Q: A leucine in a target loop, flanked in sequence by a glycine and another leucine, meets several side chains of a 65-residue helical minibinder. The target is a BclA C-terminal domain-containing protein from Bacillus.

Target sequence: MSSWSNNVNGYCGCNNQNGVHVDSCCFSCDGTVPKVGPTGPTGATGAIGGTGPTGATGVTGDTGPTGATGVTGDTGATGPTGATGPTGATGPTGATGVTGATGPTGATGDTGPTGATGTSITATYAFANNTSGTAISVLLGGTNVPLPNNQNIGPGITVSGGNTVFTAANAGNYYISYSINITAALLVSSRITINGAPLAGTINSPALATTSFSATIITTLAAGSAISLQLFGLLAVATLSTTTPGAVLTIIRLS

Starting binder: DSYEMMEIGIRMLEGLVRKQGGDEEKVLNMVRQEYKKQKLKNLLVLQMVESMVRYTVRKLRAENQ

Backbone model:
């Protein structure tokens, strides 16, 4: 394949002949061409520099002139020359100097980082299950299912709440699938919750003794959405299976 | 084993009934309100839980005799 094209939004070095784009890169050769994310945007221009300092106060004015000598006394014996007058007052203080110039505009910010290597959005994923046989009880509400086993969690999802809460960092469209297999049950229902609220389309509200539950959905989530698998009901008791995975949760960001 | 699950369920209800002072109607109303809140659709589930509440209250009252 000396001329190939990969048109999964990547460049392939194809030699197009005569304006006809016959490009083997257009055949998404899955996994054959690694993609590097685009360079990030140039950083913002730096802030304008601060205003310069106010100029120094001007110098104090000079001392005023000495007063005139007193008048000569009347004719007769030569009287003493009058005393020299007082020295004039010190002149006023000079004006305050002008305010300094505004500083220069700050430097343009650095070019932003190169975009993350184009990890497929599907590199944001979580898989977790429960193979431990956890017993779960619910009274007038819901109880989150712990998923402590076989976890494989990519970047963008974090686990908390004793392996019961899977938080999606980024907004997007998410594939969410669960299954539950229980060995003994009383009046159990199951669902996905988003931030504690039931996710429509994921609810299994079975009759009296259902032991297997599943749902799959693609839904749009806001950044920071907390995803949990929950058993709920009025009075529910369940023991998760250990001969099959008792609970499984899969989360994949699609877009 | 359905008997084991029912026994666990009764013990859970005992705790709730005691917390509500043995007031049967108060507990039944809590159950009914939760049934509506959760938008449950199987009336048989509600009826079973109500029966378990009534049994639990009778059981606890007998123990206090």
């Amino acid at each position: 394949m000396s001329s190939w094209s990969n048109n999964v939004n990547g460049y392939c070095g194809c030699n197009n002949q005569n304006g006809v784009h016959v490009d083997s890169c257009c055949f998404s050769c899955d996994g054959t061409v690694p993609k590097v994310g685009p360079t990030g945007p140039t950083g913002a221009t730096g802030a304008i520099g601060g205003t310069g300092p106010t100029g120094a106060t001007g110098v104090t004015g000079d001392t005023g002139p000495t007063g005139a000598t007193g008048v000569t006394g009347d004719t007769g014996a030569t009287g003493p020359t009058g005393a020299t007058g007082p020295t004039g007052a010190t002149g006023p203080t000079g004006a305050t100097g002008v305010t300094g110039a505004t500083g220069p505009t700050g430097a343009t910010g650095d070019t932003g980082p190169t975009g993350a290597t184009g990890t497929s959005i599907t590199a944001t994923y979580a898989f977790a299950n429960n193979t431990s046989g956890t017993a779960i009880s619910v009274l007038l509400g819901g109880t989150n299912v712990p998923l402590p086993n076989n976890q494989n969690i990519g970047p963008g999802i974090t686990v908390s709440g004793g392996n019961t809460v899977f938080t999606a960092a980024n907004a997007g469209n998410y594939y969410i699938s669960y299954s539950i297999n229980i060995t003994a049950a009383l009046l159990v229902s199951s669902r996905i919750t988003i931030n504690g609220a039931p996710l429509a389309g994921t609810i299994n509200s079975p009759a009296l003794a259902t032991t297997s539950f599943s749902a799959t959905i693609i839904t749009t989530l806001a950044a920071g959405s907390a995803i949990s698998l929950q058993l709920f009901g009025l009075l529910a008791v369940a023991t998760l299976s250990t001969t099959t995975p008792g609970a499984v949760l899969t989360i994949i960001r699609l877009s | 084993d359905s008997y084991e699950m029912m026994e666990i369920g009764i013990r859970m209800l005992e705790g709730l009934v005691r917390k509500q002072g043995g007031d049967e109607e108060k507990v039944l109303n809590m159950v009914r309100q939760e049934y509506k809140k959760q938008k449950l659709k199987n009336l048989l589930v509600l009826q079973m839980v109500e029966s378990m509440v009534r049994y639990t209250v009778r059981k606890l009252r007998a123990e206090n005799q």

How should I read the results?

A: All structures and outcomes here are computed predictions, and none is a measurement. Each mutant is made from the incumbent, the best design so far, and compared with it.

Q: What does isoleucine in place of Met48 do in the binder's third helix?

A: The predicted effect is positive, and this mutant becomes the incumbent. Methionine touches target Leu187 and Leu208, while the shorter, branched isoleucine keeps only Leu208. Hydrogen bonds rearrange too: binder Gln38 trades the backbone of target Gly141 and Gly233 for Arg191, and binder Glu34 takes over at Gly141. The benefit may therefore be indirect.

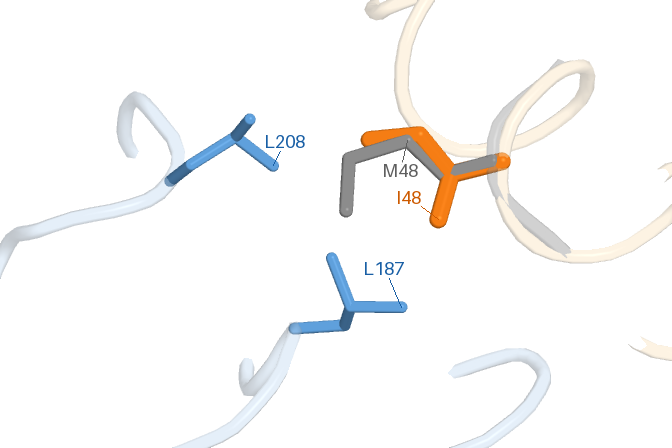
Isoleucine (orange) in place of Met48 (gray), with target Leu187 and Leu208 in blue. The close-ups each come from a single predicted structure, whose polar contacts are dashed; only those that persist from model to model count as bonds in the text.

Q: And glutamate in place of Val45, in the same helix?

A: Its predicted effect is strongly negative, so valine stays. Val45 rests against target Leu187, whereas the mutant cannot be placed reliably on the target. A charge beside leucine may be costly, but there are no new contacts to confirm that.

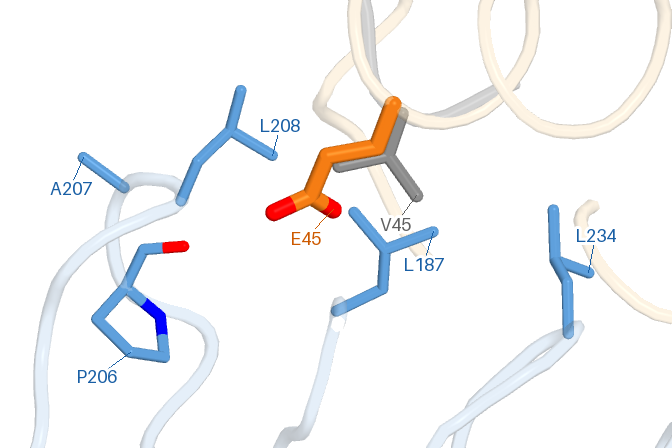
Glutamate in place of Val45, overlaid on the earlier pose near target Leu187, Pro206 and Leu234.

Q: What about alanine in place of Gly9, in the first helix?

A: This edit has a positive predicted effect and is kept. Glycine only grazes target Leu235 and Val237, while alanine's methyl group settles against Leu235, plausibly filling a small gap and steadying the helix. Binder Gln38 returns its hydrogen bond to target Gly233, and binder Asn42 gains one to the backbone of target Ala207, though the Glu34 bond goes.

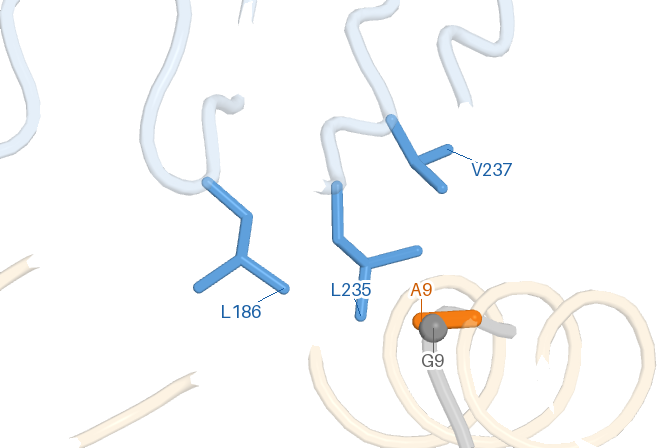
Alanine in place of Gly9, with target Leu186, Leu235 and Val237.

Q: How does asparagine in place of Tyr35 fare in the second helix?

A: The predicted effect is negative, and tyrosine remains. Both side chains touch target Leu234, but a small polar amide probably covers a leucine less well than an aromatic ring does.

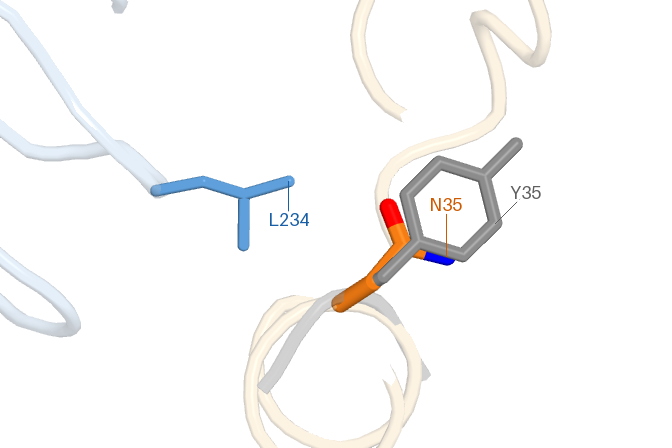
Asparagine in place of Tyr35, beside target Leu234.

Q: And glutamine in place of Met30, also in that helix?

A: The mutant is dropped, with a large negative predicted effect. Methionine lies against target Leu140; with glutamine the binder shifts, and the new residue merely brushes target Leu208. Binder Val31 loses Leu140 too, suggesting that this patch needs nonpolar partners.

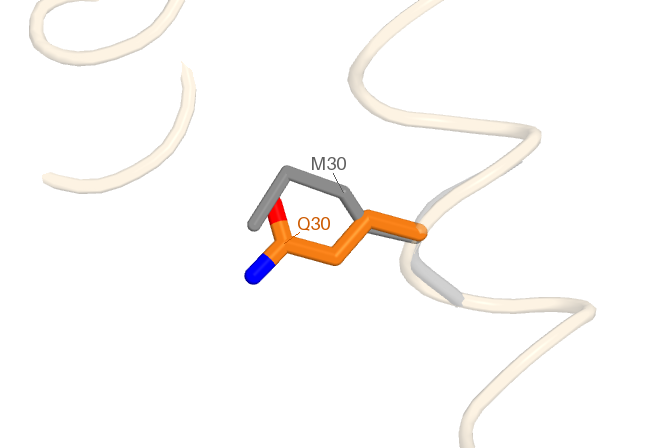
Glutamine in place of Met30, with the old binder overlaid on the new pose.

Q: What does glutamate in place of Val45 do on the present incumbent?

A: Here the predicted effect is positive, and the edit is carried forward. Glutamate keeps valine's contact with target Leu187, adds Leu234 and hydrogen-bonds to that residue's backbone. Its carbon stem can lie along the leucines while its tip reaches a polar partner. Only Ala9 distinguishes this mutant from the earlier glutamate one, so alanine may seat the binder in a way that permits the bond.

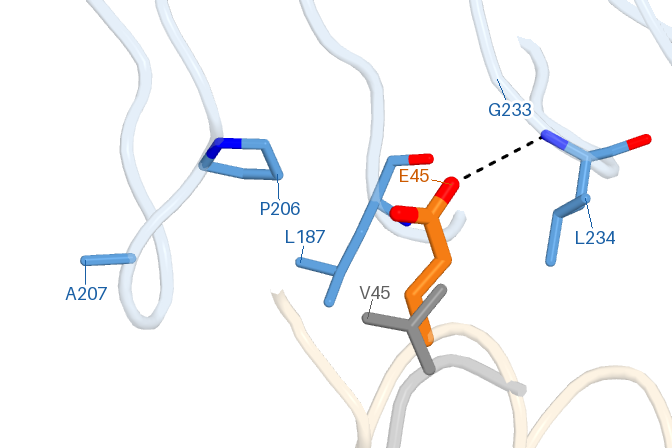
Glutamate in place of Val45, with target Leu187, Gly233 and Leu234.

Q: What follows from arginine in place of Gln38, in the second helix?

A: A strongly negative predicted effect, so glutamine is retained. In the incumbent it hydrogen-bonds to target Arg191 and touches Phe232. Arginine gives up both for a bond to target Ser189, perhaps because it is longer and carries the same charge as Arg191.

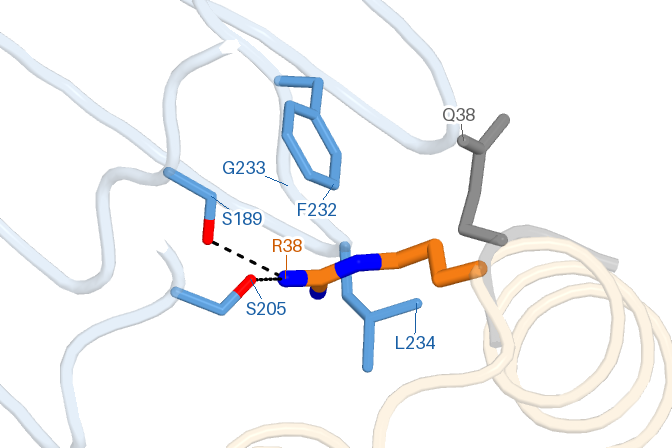
Arginine in place of Gln38, with the old binder overlaid on the new pose near target Ser189 and Phe232.

Q: And arginine in place of Glu34, a turn away?

A: The predicted effect is sharply negative, and the incumbent stands. Glutamate lies against target Leu140 and Leu234 and bonds to the Gly141 backbone. The mutant has no dependable placement, possibly because arginine's side chain cannot accept a hydrogen bond as glutamate's does.

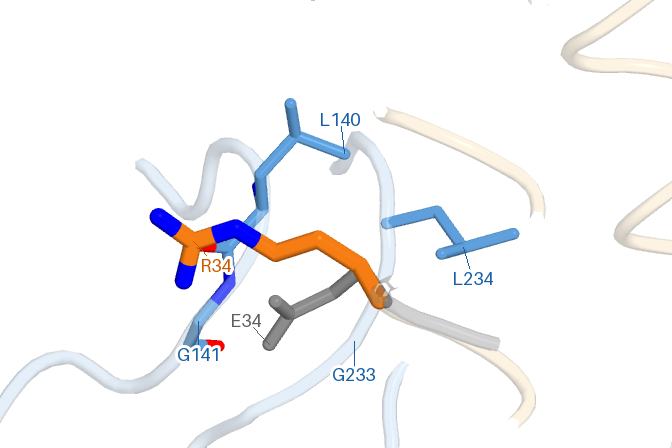
Arginine in place of Glu34, overlaid on the earlier pose near target Leu140, Gly141 and Leu234.

Q: What about aspartate in place of Glu45?

A: That edit is discarded for a strongly negative predicted effect. No trustworthy arrangement of the complex emerges. Aspartate keeps the charge but is a carbon shorter, so it may fail to reach the backbone of target Leu234, leaving its charge beside the leucines.

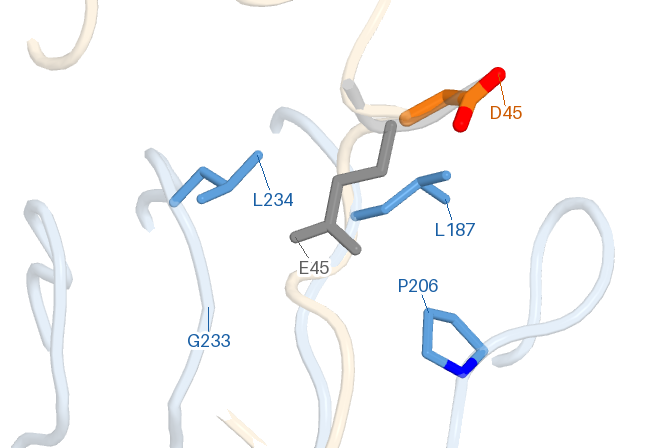
Aspartate in place of Glu45, overlaid on the earlier pose near target Leu187 and Leu234.

Q: And methionine in place of Ile48, restoring the original residue?

A: The predicted effect is negative and large, so isoleucine stays. Ile48 only skims target Leu186, while methionine finds no stable target contact and the binder moves. These contacts do not explain so large a loss.

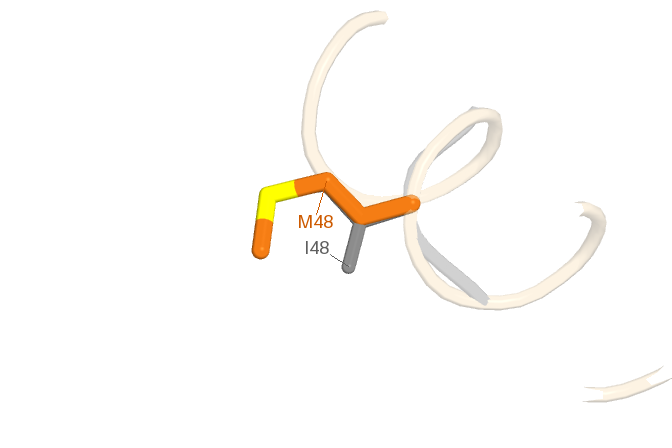
Methionine in place of Ile48, with the old binder overlaid on the new pose.

Q: How does valine in place of Gln38 compare?

A: Its predicted effect is strongly negative, leaving the incumbent unchanged. Valine still touches target Phe232 but cannot bond to Arg191. The binder shifts, and its Met5 and Met6 lose contacts. Both replacements for Gln38 lack the Arg191 bond, which suggests it helps position this incumbent.

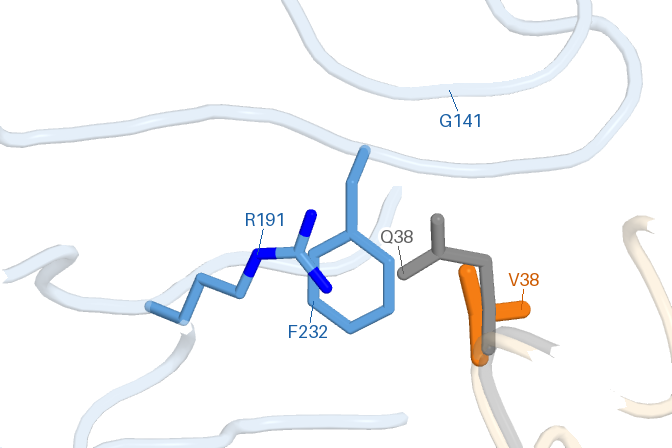
Valine in place of Gln38, with target Gly141, Arg191 and Phe232.

Q: What does lysine in place of Glu63 do, near the third helix's end?

A: The predicted effect is neutral, and the edit is not adopted. Neither residue has a lasting contact with the target, which probably explains why reversing the charge matters little.

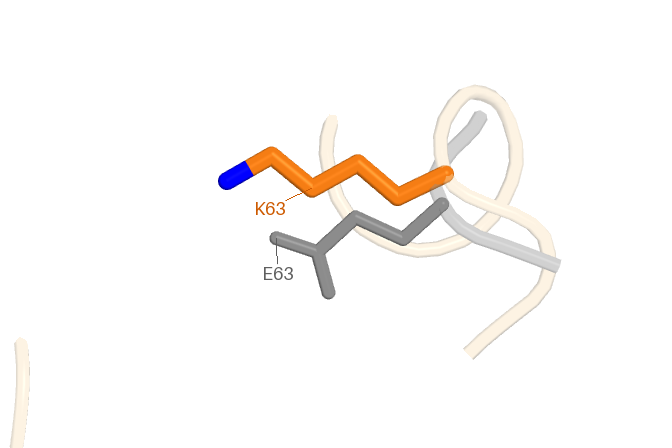
Lysine in place of Glu63 on the binder.

Q: And tyrosine in place of Met52, further back in that helix?

A: A heavily negative predicted effect rules it out. Methionine fits against target Leu186 and Leu235, whereas the mutant finds no convincing position. A rigid, hydroxyl-tipped ring may not fit where a flexible chain does.

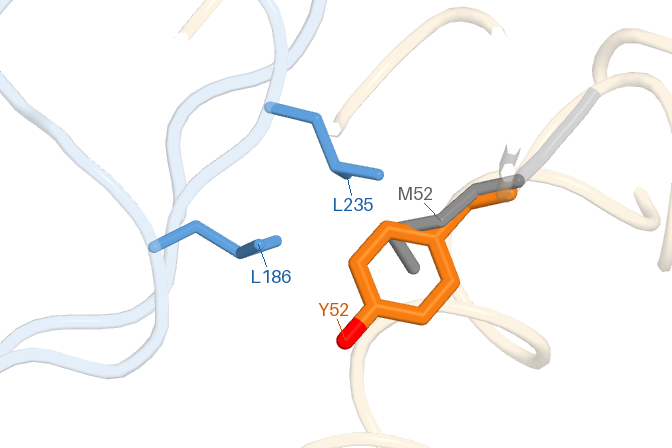
Tyrosine in place of Met52, overlaid on the earlier pose near target Leu186 and Leu235.

Q: What about tyrosine in place of Met5, in the first helix?

A: The effect is predicted to be about neutral, so methionine remains. Both touch target Val237. Tyrosine exchanges target Thr183 and Ala238 for contact and a hydrogen bond with Thr239, apparently an even trade.

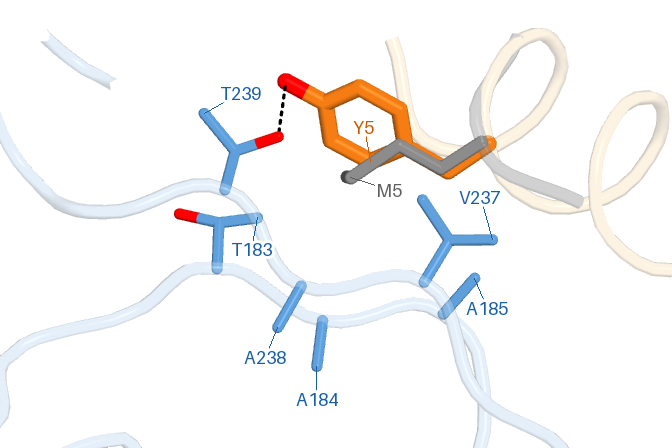
Tyrosine in place of Met5, with target Thr183, Val237, Ala238 and Thr239.

Q: And leucine in place of Ala9?

A: Alanine stays, because the predicted effect is negative. Leucine keeps target Leu235 and adds Leu186, Ala236 and Val237. However, binder Met5 and Met6 lose contacts, and Glu45 loses its bond to target Leu234. The extra bulk seems to disturb the surrounding fit.

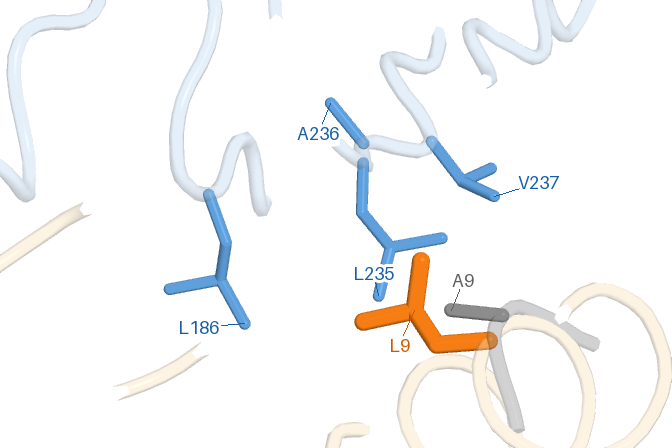
Leucine in place of Ala9, with target Leu186, Leu235, Ala236 and Val237.

Q: Which design is best overall?

A: The one with alanine in place of Gly9, glutamate in place of Val45 and isoleucine in place of Met48. Their combined predicted effect relative to the start is strongly positive, and the interface is modelled with confidence.

Final binder: DSYEMMEIAIRMLEGLVRKQGGDEEKVLNMVRQEYKKQKLKNLLELQIVESMVRYTVRKLRAENQ

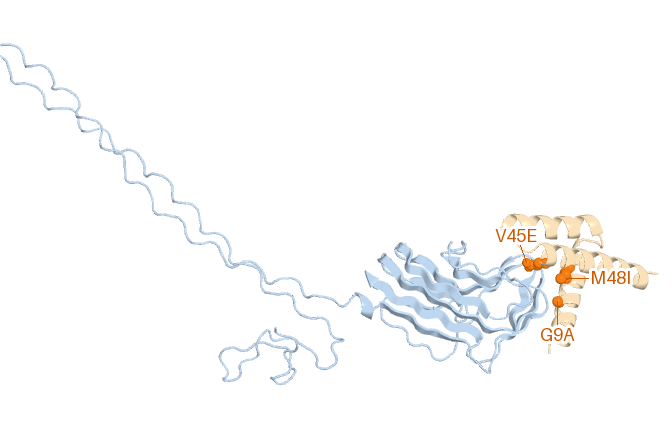
The final complex, with the target pale blue, the binder pale orange and binder Ala9, Glu45 and Ile48 as orange spheres.

Q: What does this target want from a binder?

A: The predictions favor nonpolar cover for its leucines: binder Met30 and Val31 on target Leu140, binder Tyr35 and Val49 on target Leu234, and binder Ala9 and Met52 on target Leu235. Around that core they favor hydrogen-bond acceptors with enough reach, pairing binder Glu34 and Glu45 with the backbone of target Gly141 and Leu234 respectively, and binder Gln38 with target Arg191.

Binder position 9 does best with alanine, and Glu45 helps only with it present. Position 48 prefers isoleucine to methionine despite scant contact, while 5 tolerates tyrosine and 63 lysine. The predictions argue against polar amides at 30 and 35, arginine at 34 and 38, valine at 38, aspartate at 45, and added bulk at 9 and 52.